# Editing an antibody Fv against a Burkholderia crAss001_48 related protein

The binder covered a mostly helical surface of a crAss001_48 related protein from Burkholderia. One stretch was rich in glutamates, with small hydrophobic residues between them, and the other presented glutamines, further charges and a tryptophan.

Target sequence: MTVANRPDYQQRVIDEREQLAERLVSLERFVASQKFMELHRCDRFLLSAQLGAMKQYEQLLQERIWRFE

Starting Fv: VH: EVKLQESGPSLVKPSQTLSLTCSVTGDSVTSNYWSWIRQFPGNRLEYMGFVSLAGRTYYNPSLKSRISITRDTSKNQYYLDLNSVTTEDTAVYYCANGQFTYWGQGTTVTVSS VL: DIELTQSPATLSVTPGNSVSISCRASQSIKRKKKLSHLFWYQQKSHESPRLLIKYASILESGIPSRFSGSGSGTDFTLSINSVETEDLAVYFCQQAYNKRVTFGGGTKLEIK

Co-folded model of the target and the binder:
């Protein structure tokens, strides 16, 4: 089966996953930075938890995309 | 911290089924997709397949109907079954998460009479 | 399947010098303007592989900055600046563009 004319929702999922990957890269860099260590402990906790949630979301999106193949 | 540990026999006879267990700690087996990878003598790595967050499986076509990957959420484990093994299945077997950021230590399985 | 071809197969280097390892994909592993789904691993003797580089160029947390990755689409390079003796290992590239995950054949880095 060709995918030349992918349904719009599938393209939105692909685009979202790729944007999320870019945001994940940026957040991982920040969490590893000295500036992150200078934040209040509550903010450090929340950002680390946010990173974890974003990784799980990216995994789900990746699996959905693989199902379009 | 996520940790993975392979367990199972180190010696399997040809034509038998190789069965391995991966024990997962520090994460739930339902929170990621989980993979099996093997490494042949000479370092070549082969991806064998995964079980997804939803419990669905993907298998490398090179292994076709010989492979089964399952999981047990109550024990927080996932499993590899490889049927009808030959000496060519001799390898180090690794479990890993889907992003390959966590790997088990590997378990050597020799297929020999 | 997307084949990954690494070169060279073996590389010898004196500590302090820099090296580059090549990985070529048989087809593009990038969706348009997006990240390339290419990853690099280090495997020391008697150990499991360790992730070094994500998405061709992103250093994994905890990995020394002397490691870097570059390239896009089909041609990728792992660079190690000022190689240290602990860098003795086999290095693999890997693609996750599709569910048929594949690895390169490996490059053995030897230290003189």
């Amino acid at each position: 089966m060709t995918v030349a004319n992918r349904p719009d929702y599938q393209q939105r999922v692909i685009d979202e996953r790729e944007q999320l990957a870019e945001r994940l890269v940026s957040l991982e860099r920040f969490v590893a930075s000295q500036k992150f260590m200078e934040l209040h402990r509550c903010d450090r906790f929340l950002l680390s938890a946010q990173l974890g949630a974003m990784k799980q979301y990216e995994q789900l999106l990746q699996e959905r995309i693989w199902r379009f193949e | 911290e996520v940790k993975l540990q392979e367990s199972g026999p180190s010696l399997v006879k040809p034509s038998q089924t190789l069965s391995l267990t991966c024990s997962v700690t520090g994460d739930s087996v339902t929170s990621n997709y989980w993979s099996w990878i093997r490494q042949f003598p000479g370092n070549r790595l082969e991806y064998m397949g995964f079980v997804s967050l939803a419990g669905r499986t993907y298998y490398n076509p090179s292994l076709k109907s010989r492979i089964s990957i399952t999981r047990d959420t109550s024990k927080n484990q996932y499993y590899l079954d490889l049927n009808s093994v030959t000496t060519e299945d001799t390898a180090v077997y690794y479990c890993a998460n889907g992003q390959f950021t966590y790997w088990g230590q590997g378990t050597t399985v020799t297929v020999s009479s | 399947d997307i084949e990954l071809t690494q070169s060279p197969a073996t590389l010898s280097v004196t500590p302090g010098n820099s090296v580059s390892i090549s990985c070529r994909a048989s087809q593009s592993i990038k969706r348009k303007k997006k990240l390339s789904h290419l990853f690099w691993y280090q495997q020391k003797s008697h150990e499991s592989p360790r992730l070094l580089i994500k998405y061709a160029s992103i250093l994994e947390s905890g990995i020394p900055s002397r490691f870097s990755g570059s390239g896009s689409g089909t041609d990728f390079t792992l660079s190690i600046n000022s190689v240290e003796t602990e860098d003795l290992a086999v290095y693999f590239c890997q693609q996750a563009y599709n569910k048929r995950v594949t690895f390169g054949g490996g490059t053995k880095l030897e230290i003189k």

All structures and binding changes here were computed, and none was measured. Numbering runs sequentially along each chain, not by an antibody scheme. Binder residues are marked heavy-chain or light-chain. Each variant was compared with the reference, the best design up to that point.

## 1. Heavy-chain N32L

This CDR-H1 edit was expected to reduce affinity. The asparagine had hydrogen-bonded to target Q59, which a leucine side chain cannot do. Losing that bond may have mattered, though the variant could not be placed reliably.

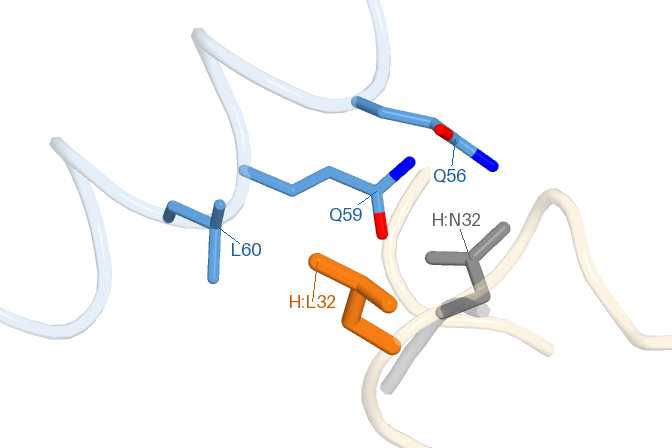
Heavy-chain N32L near target Q56, Q59 and L60, with the old side chain gray, the new one orange and target residues blue. These views use one predicted model apiece and draw its polar contacts as dashes; the text goes by what most predictions agree on, which may be fewer bonds.

## 2. Heavy-chain L53F

Predicted affinity was essentially unchanged by L53F in CDR-H2. Leucine had rested against target L60, and phenylalanine reached both L60 and Q59. The ring apparently fitted without adding a net benefit, so leucine stayed.

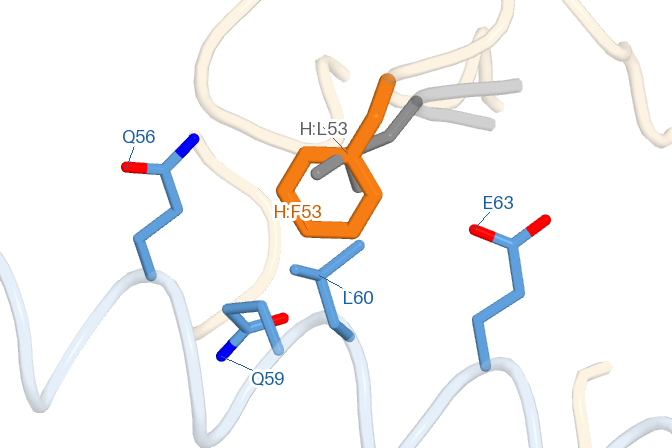
Heavy-chain L53F beside target Q56, Q59, L60 and E63.

## 3. Heavy-chain S52H

Histidine at this CDR-H2 position was expected to reduce affinity. Serine had sat against target E63 and hydrogen-bonded to it. The variant had no dependable binding geometry, perhaps because a ring was too bulky there.

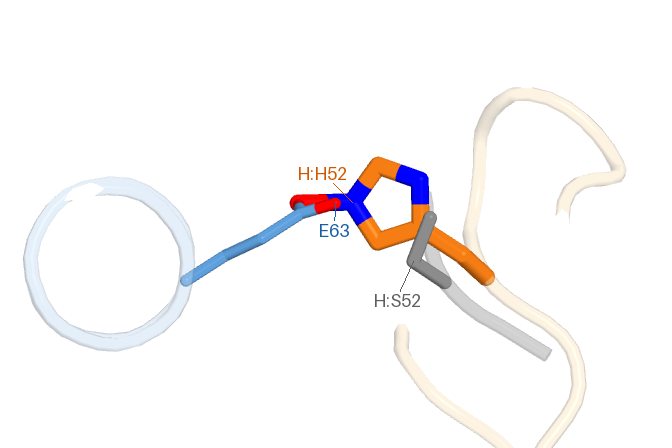
Heavy-chain S52H beside target E63.

## 4. Heavy-chain Q99T/light-chain K32T

Together these edits were expected to enhance affinity, and the variant became the reference. In CDR-H3, heavy-chain T99 gave up the glutamine's contact with target Q59. In CDR-L1, light-chain T32 settled against target E18, where lysine had made no lasting contact.

Light-chain K34 moved from E18 to a salt bridge with target E22, and heavy-chain Y33 gained a hydrogen bond to the target backbone at E63. Neither edit could be credited alone.

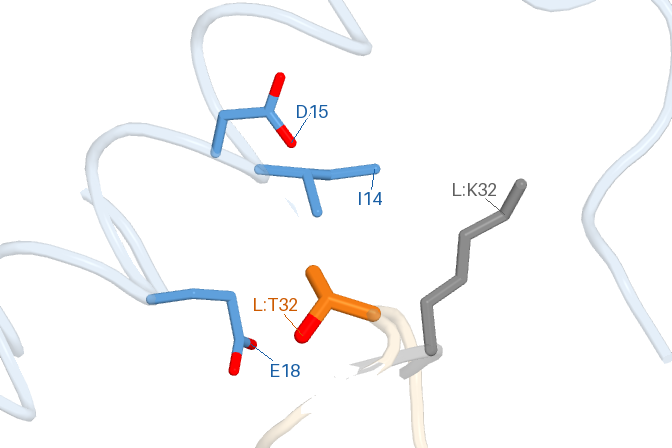
Light-chain K32T near target I14, D15 and E18.

## 5. Light-chain K99Y

K99Y in CDR-L3 was expected to enhance affinity and was carried forward. Both side chains lay against target W66, but an aromatic ring plausibly suited the indole better than a flexible, charged chain. Heavy-chain Y33 and Y58 also gained hydrogen bonds to target E63.

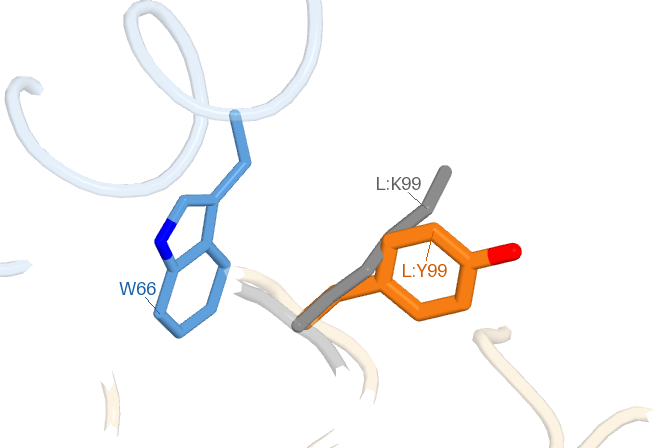
Light-chain K99Y beside target W66.

## 6. Light-chain R31K/L59E

A large drop in affinity was predicted for this pair. In the reference, light-chain R31 of CDR-L1 lay against target I14 and I65 and formed a salt bridge with E69, despite the nearby positive R6. Light-chain L59 of CDR-L2 only grazed target R29. With no reliable placement for the variant, the two effects could not be separated.

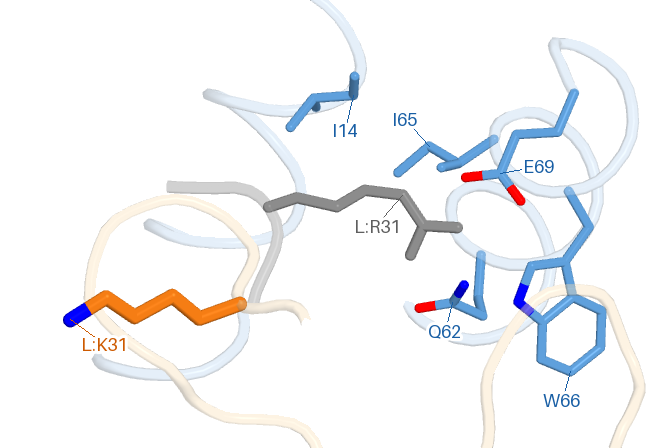
Light-chain R31K near target I14, Q62, I65, W66 and E69.

## 7. Light-chain L35I

This CDR-L1 edit was expected to reduce affinity sharply. Leucine had nestled against target E18 and hydrogen-bonded to it through its own backbone. Isoleucine branches closer to the backbone and may have disturbed that arrangement, but its position was uncertain.

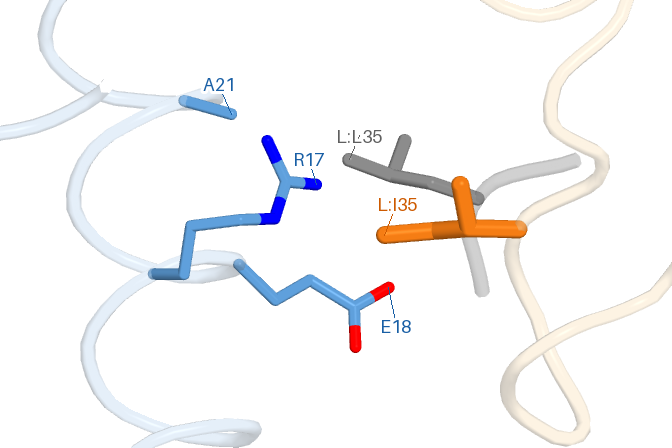
Light-chain L35I near target R17, E18 and A21, with the variant laid onto the earlier pose.

## 8. Light-chain R31K

On its own, R31K was also expected to reduce affinity greatly. Lysine kept none of the arginine's contacts, the binder shifted, and heavy-chain Y33 and Y58 lost their hydrogen bonds to target E63. Positive charge alone seemed insufficient, suggesting that arginine's reach and flat guanidinium group mattered.

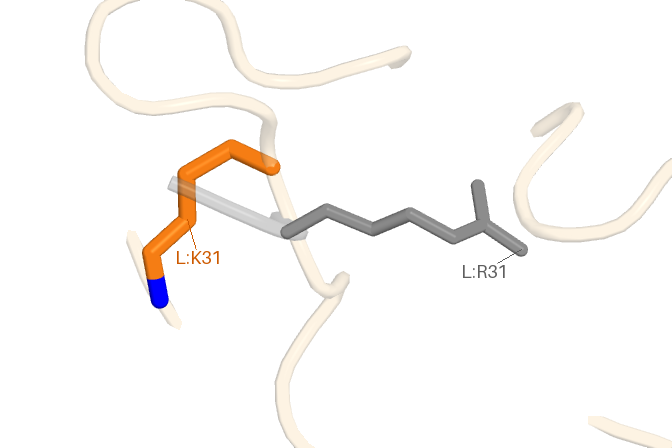
Light-chain R31K, with the old binder laid onto the new pose and no target residue close enough to draw.

## 9. Light-chain I58V/N98D

Predicted affinity fell steeply with these edits. In CDR-L2, valine still touched target V25, as isoleucine had. In CDR-L3, asparagine had only brushed target W66, whereas aspartate brought a negative charge close to E69. The light-chain T32 hydrogen bond to target E18 and the light-chain K34 salt bridge were lost. Repulsion was a plausible cause, but neither edit was tested alone.

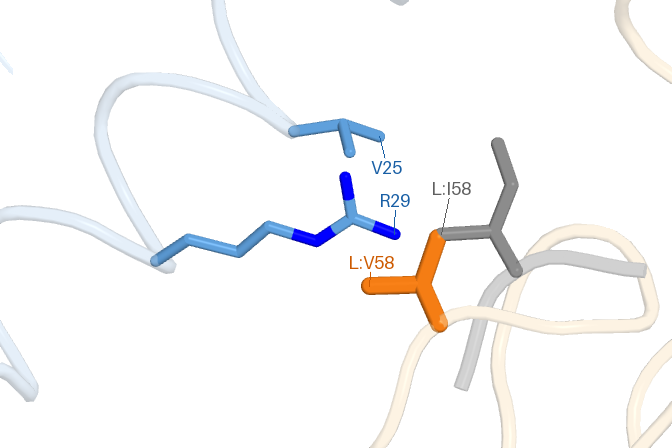
Light-chain I58V near target V25 and R29.

## 10. Light-chain I29V

I29V in CDR-L1 left expected affinity about the same and was not kept. Neither side chain made lasting contact with the target, so removing one carbon apparently mattered little.

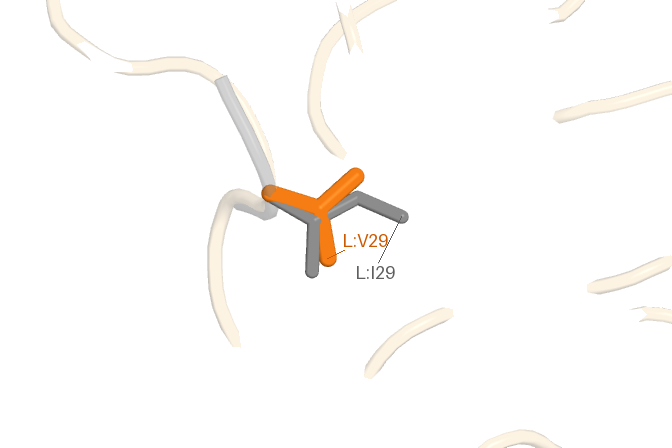
Light-chain I29V, with no target residue close enough to draw.

## 11. Heavy-chain A54L

This CDR-H2 edit was expected to reduce affinity substantially. Neither residue consistently touched the target, so local contacts did not explain the result. Elsewhere, light-chain R31 traded target E69 for E18 and Q62, and light-chain T32 lost its hydrogen bond to E18.

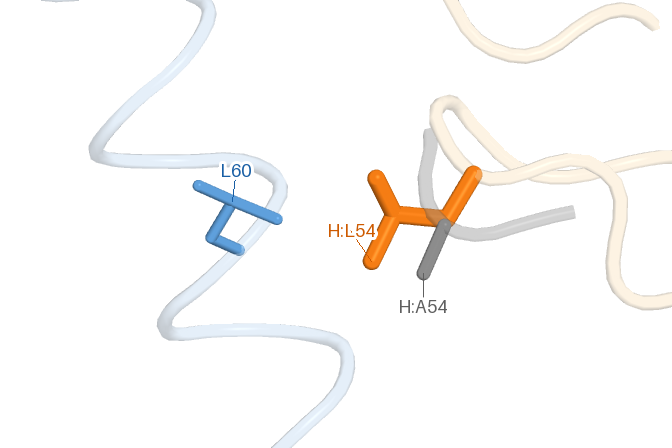
Heavy-chain A54L near target L60.

## 12. Light-chain S57D

No real change in affinity was predicted for S57D in CDR-L2, and serine stayed. Neither residue engaged the target, which probably left the added charge with little to act on.

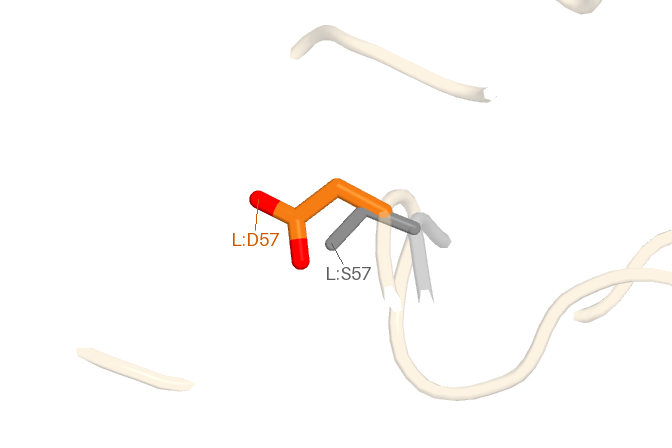
Light-chain S57D, with no target residue close enough to draw.

## 13. Heavy-chain S52L

Leucine here was expected to reduce affinity severely. It touched target E63 and W66 but could not replace serine's hydrogen bond to E63. Heavy-chain Y33 also lost its hydrogen bonds to E63 and the Q59 backbone. Taken with S52H, this suggested a site suited to a small hydroxyl side chain.

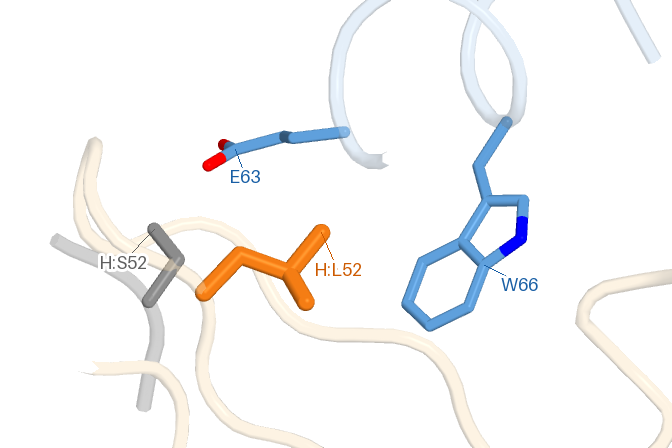
Heavy-chain S52L beside target E63 and W66.

## 14. Light-chain R31Y

R31Y brought a large predicted loss of affinity. Tyrosine left the arginine's site, hydrogen-bonding to target R17, E58 and Q62 and leaning on R17 and A21. The binder shifted, and heavy-chain Y33 lost its hold on target E63. As with lysine, replacing arginine seemed to unsettle both chains, and the new contacts did not compensate.

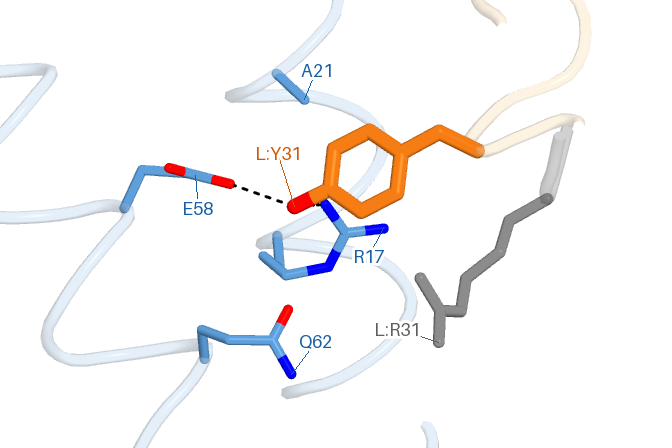
Light-chain R31Y near target R17, A21, E58 and Q62, with the old binder laid onto the new pose.

## 15. Light-chain Y99L

This edit was expected to reduce affinity markedly. Leucine still touched target W66, but the hydrogen bonds from heavy-chain Y33 and Y58 to target E63, which had arrived with the tyrosine, disappeared. Hydrophobic contact alone seemed inadequate, and tyrosine may also have helped position the neighbouring heavy chain.

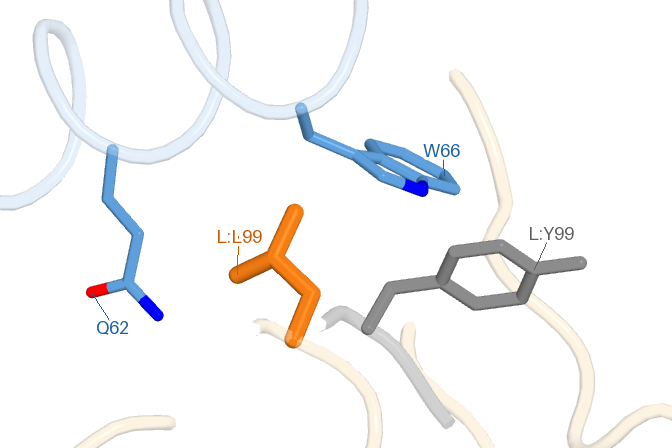
Light-chain Y99L near target Q62 and W66.

## 16. Light-chain A96S

A96S in CDR-L3 was expected to enhance affinity and became the reference. Alanine had scarcely reached target W66, whereas serine hydrogen-bonded to it through its backbone. The hydroxyl may therefore have acted indirectly, by adjusting the loop. Heavy-chain S31 gained a backbone hydrogen bond to target Q56, and heavy-chain T99 came against Q59.

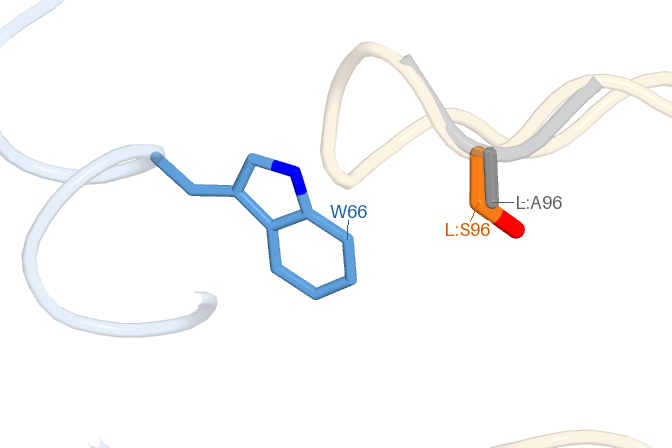
Light-chain A96S beside target W66.

## The final design and what the target wants

The best design combined heavy-chain Q99T with light-chain K32T/A96S/K99Y. Its predicted affinity was far above that of the starting Fv, with moderate confidence in the modelled interface.

Final Fv: VH: EVKLQESGPSLVKPSQTLSLTCSVTGDSVTSNYWSWIRQFPGNRLEYMGFVSLAGRTYYNPSLKSRISITRDTSKNQYYLDLNSVTTEDTAVYYCANGTFTYWGQGTTVTVSS VL: DIELTQSPATLSVTPGNSVSISCRASQSIKRTKKLSHLFWYQQKSHESPRLLIKYASILESGIPSRFSGSGSGTDFTLSINSVETEDLAVYFCQQSYNYRVTFGGGTKLEIK

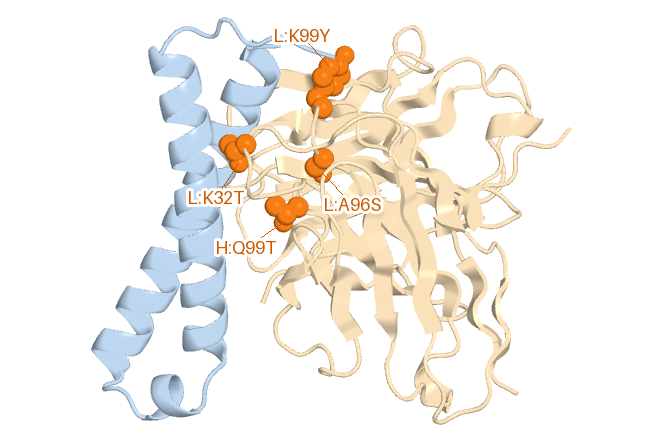
The final complex, with the target pale blue, the binder pale orange and side chains that differ from the start as orange spheres.

Around target Q59 and E63, the predictions favored hydrogen-bonding side chains: heavy-chain N32, a small S52, and the tyrosines Y33 and Y58. Target L60 accepted leucine or phenylalanine at heavy-chain 53. At target W66, they favored tyrosine at light-chain 99 and serine at light-chain 96, alongside heavy-chain F50.

Target I14, I65 and E69 were best served by arginine at light-chain 31. Target E18 was met by light-chain T32 and L35, while light-chain K34 and K54 paired with E22 and E28, and light-chain Y55 hydrogen-bonded to R17 and E58. Those last three binder residues were never varied.

The predictions argued against bulk at heavy-chain 52 or 54, leucine at heavy-chain 32 or light-chain 99, isoleucine at light-chain 35, lysine or tyrosine at light-chain 31 and, more tentatively, an acid near target E69. Even conservative swaps were costly when they disturbed contacts elsewhere on the surface.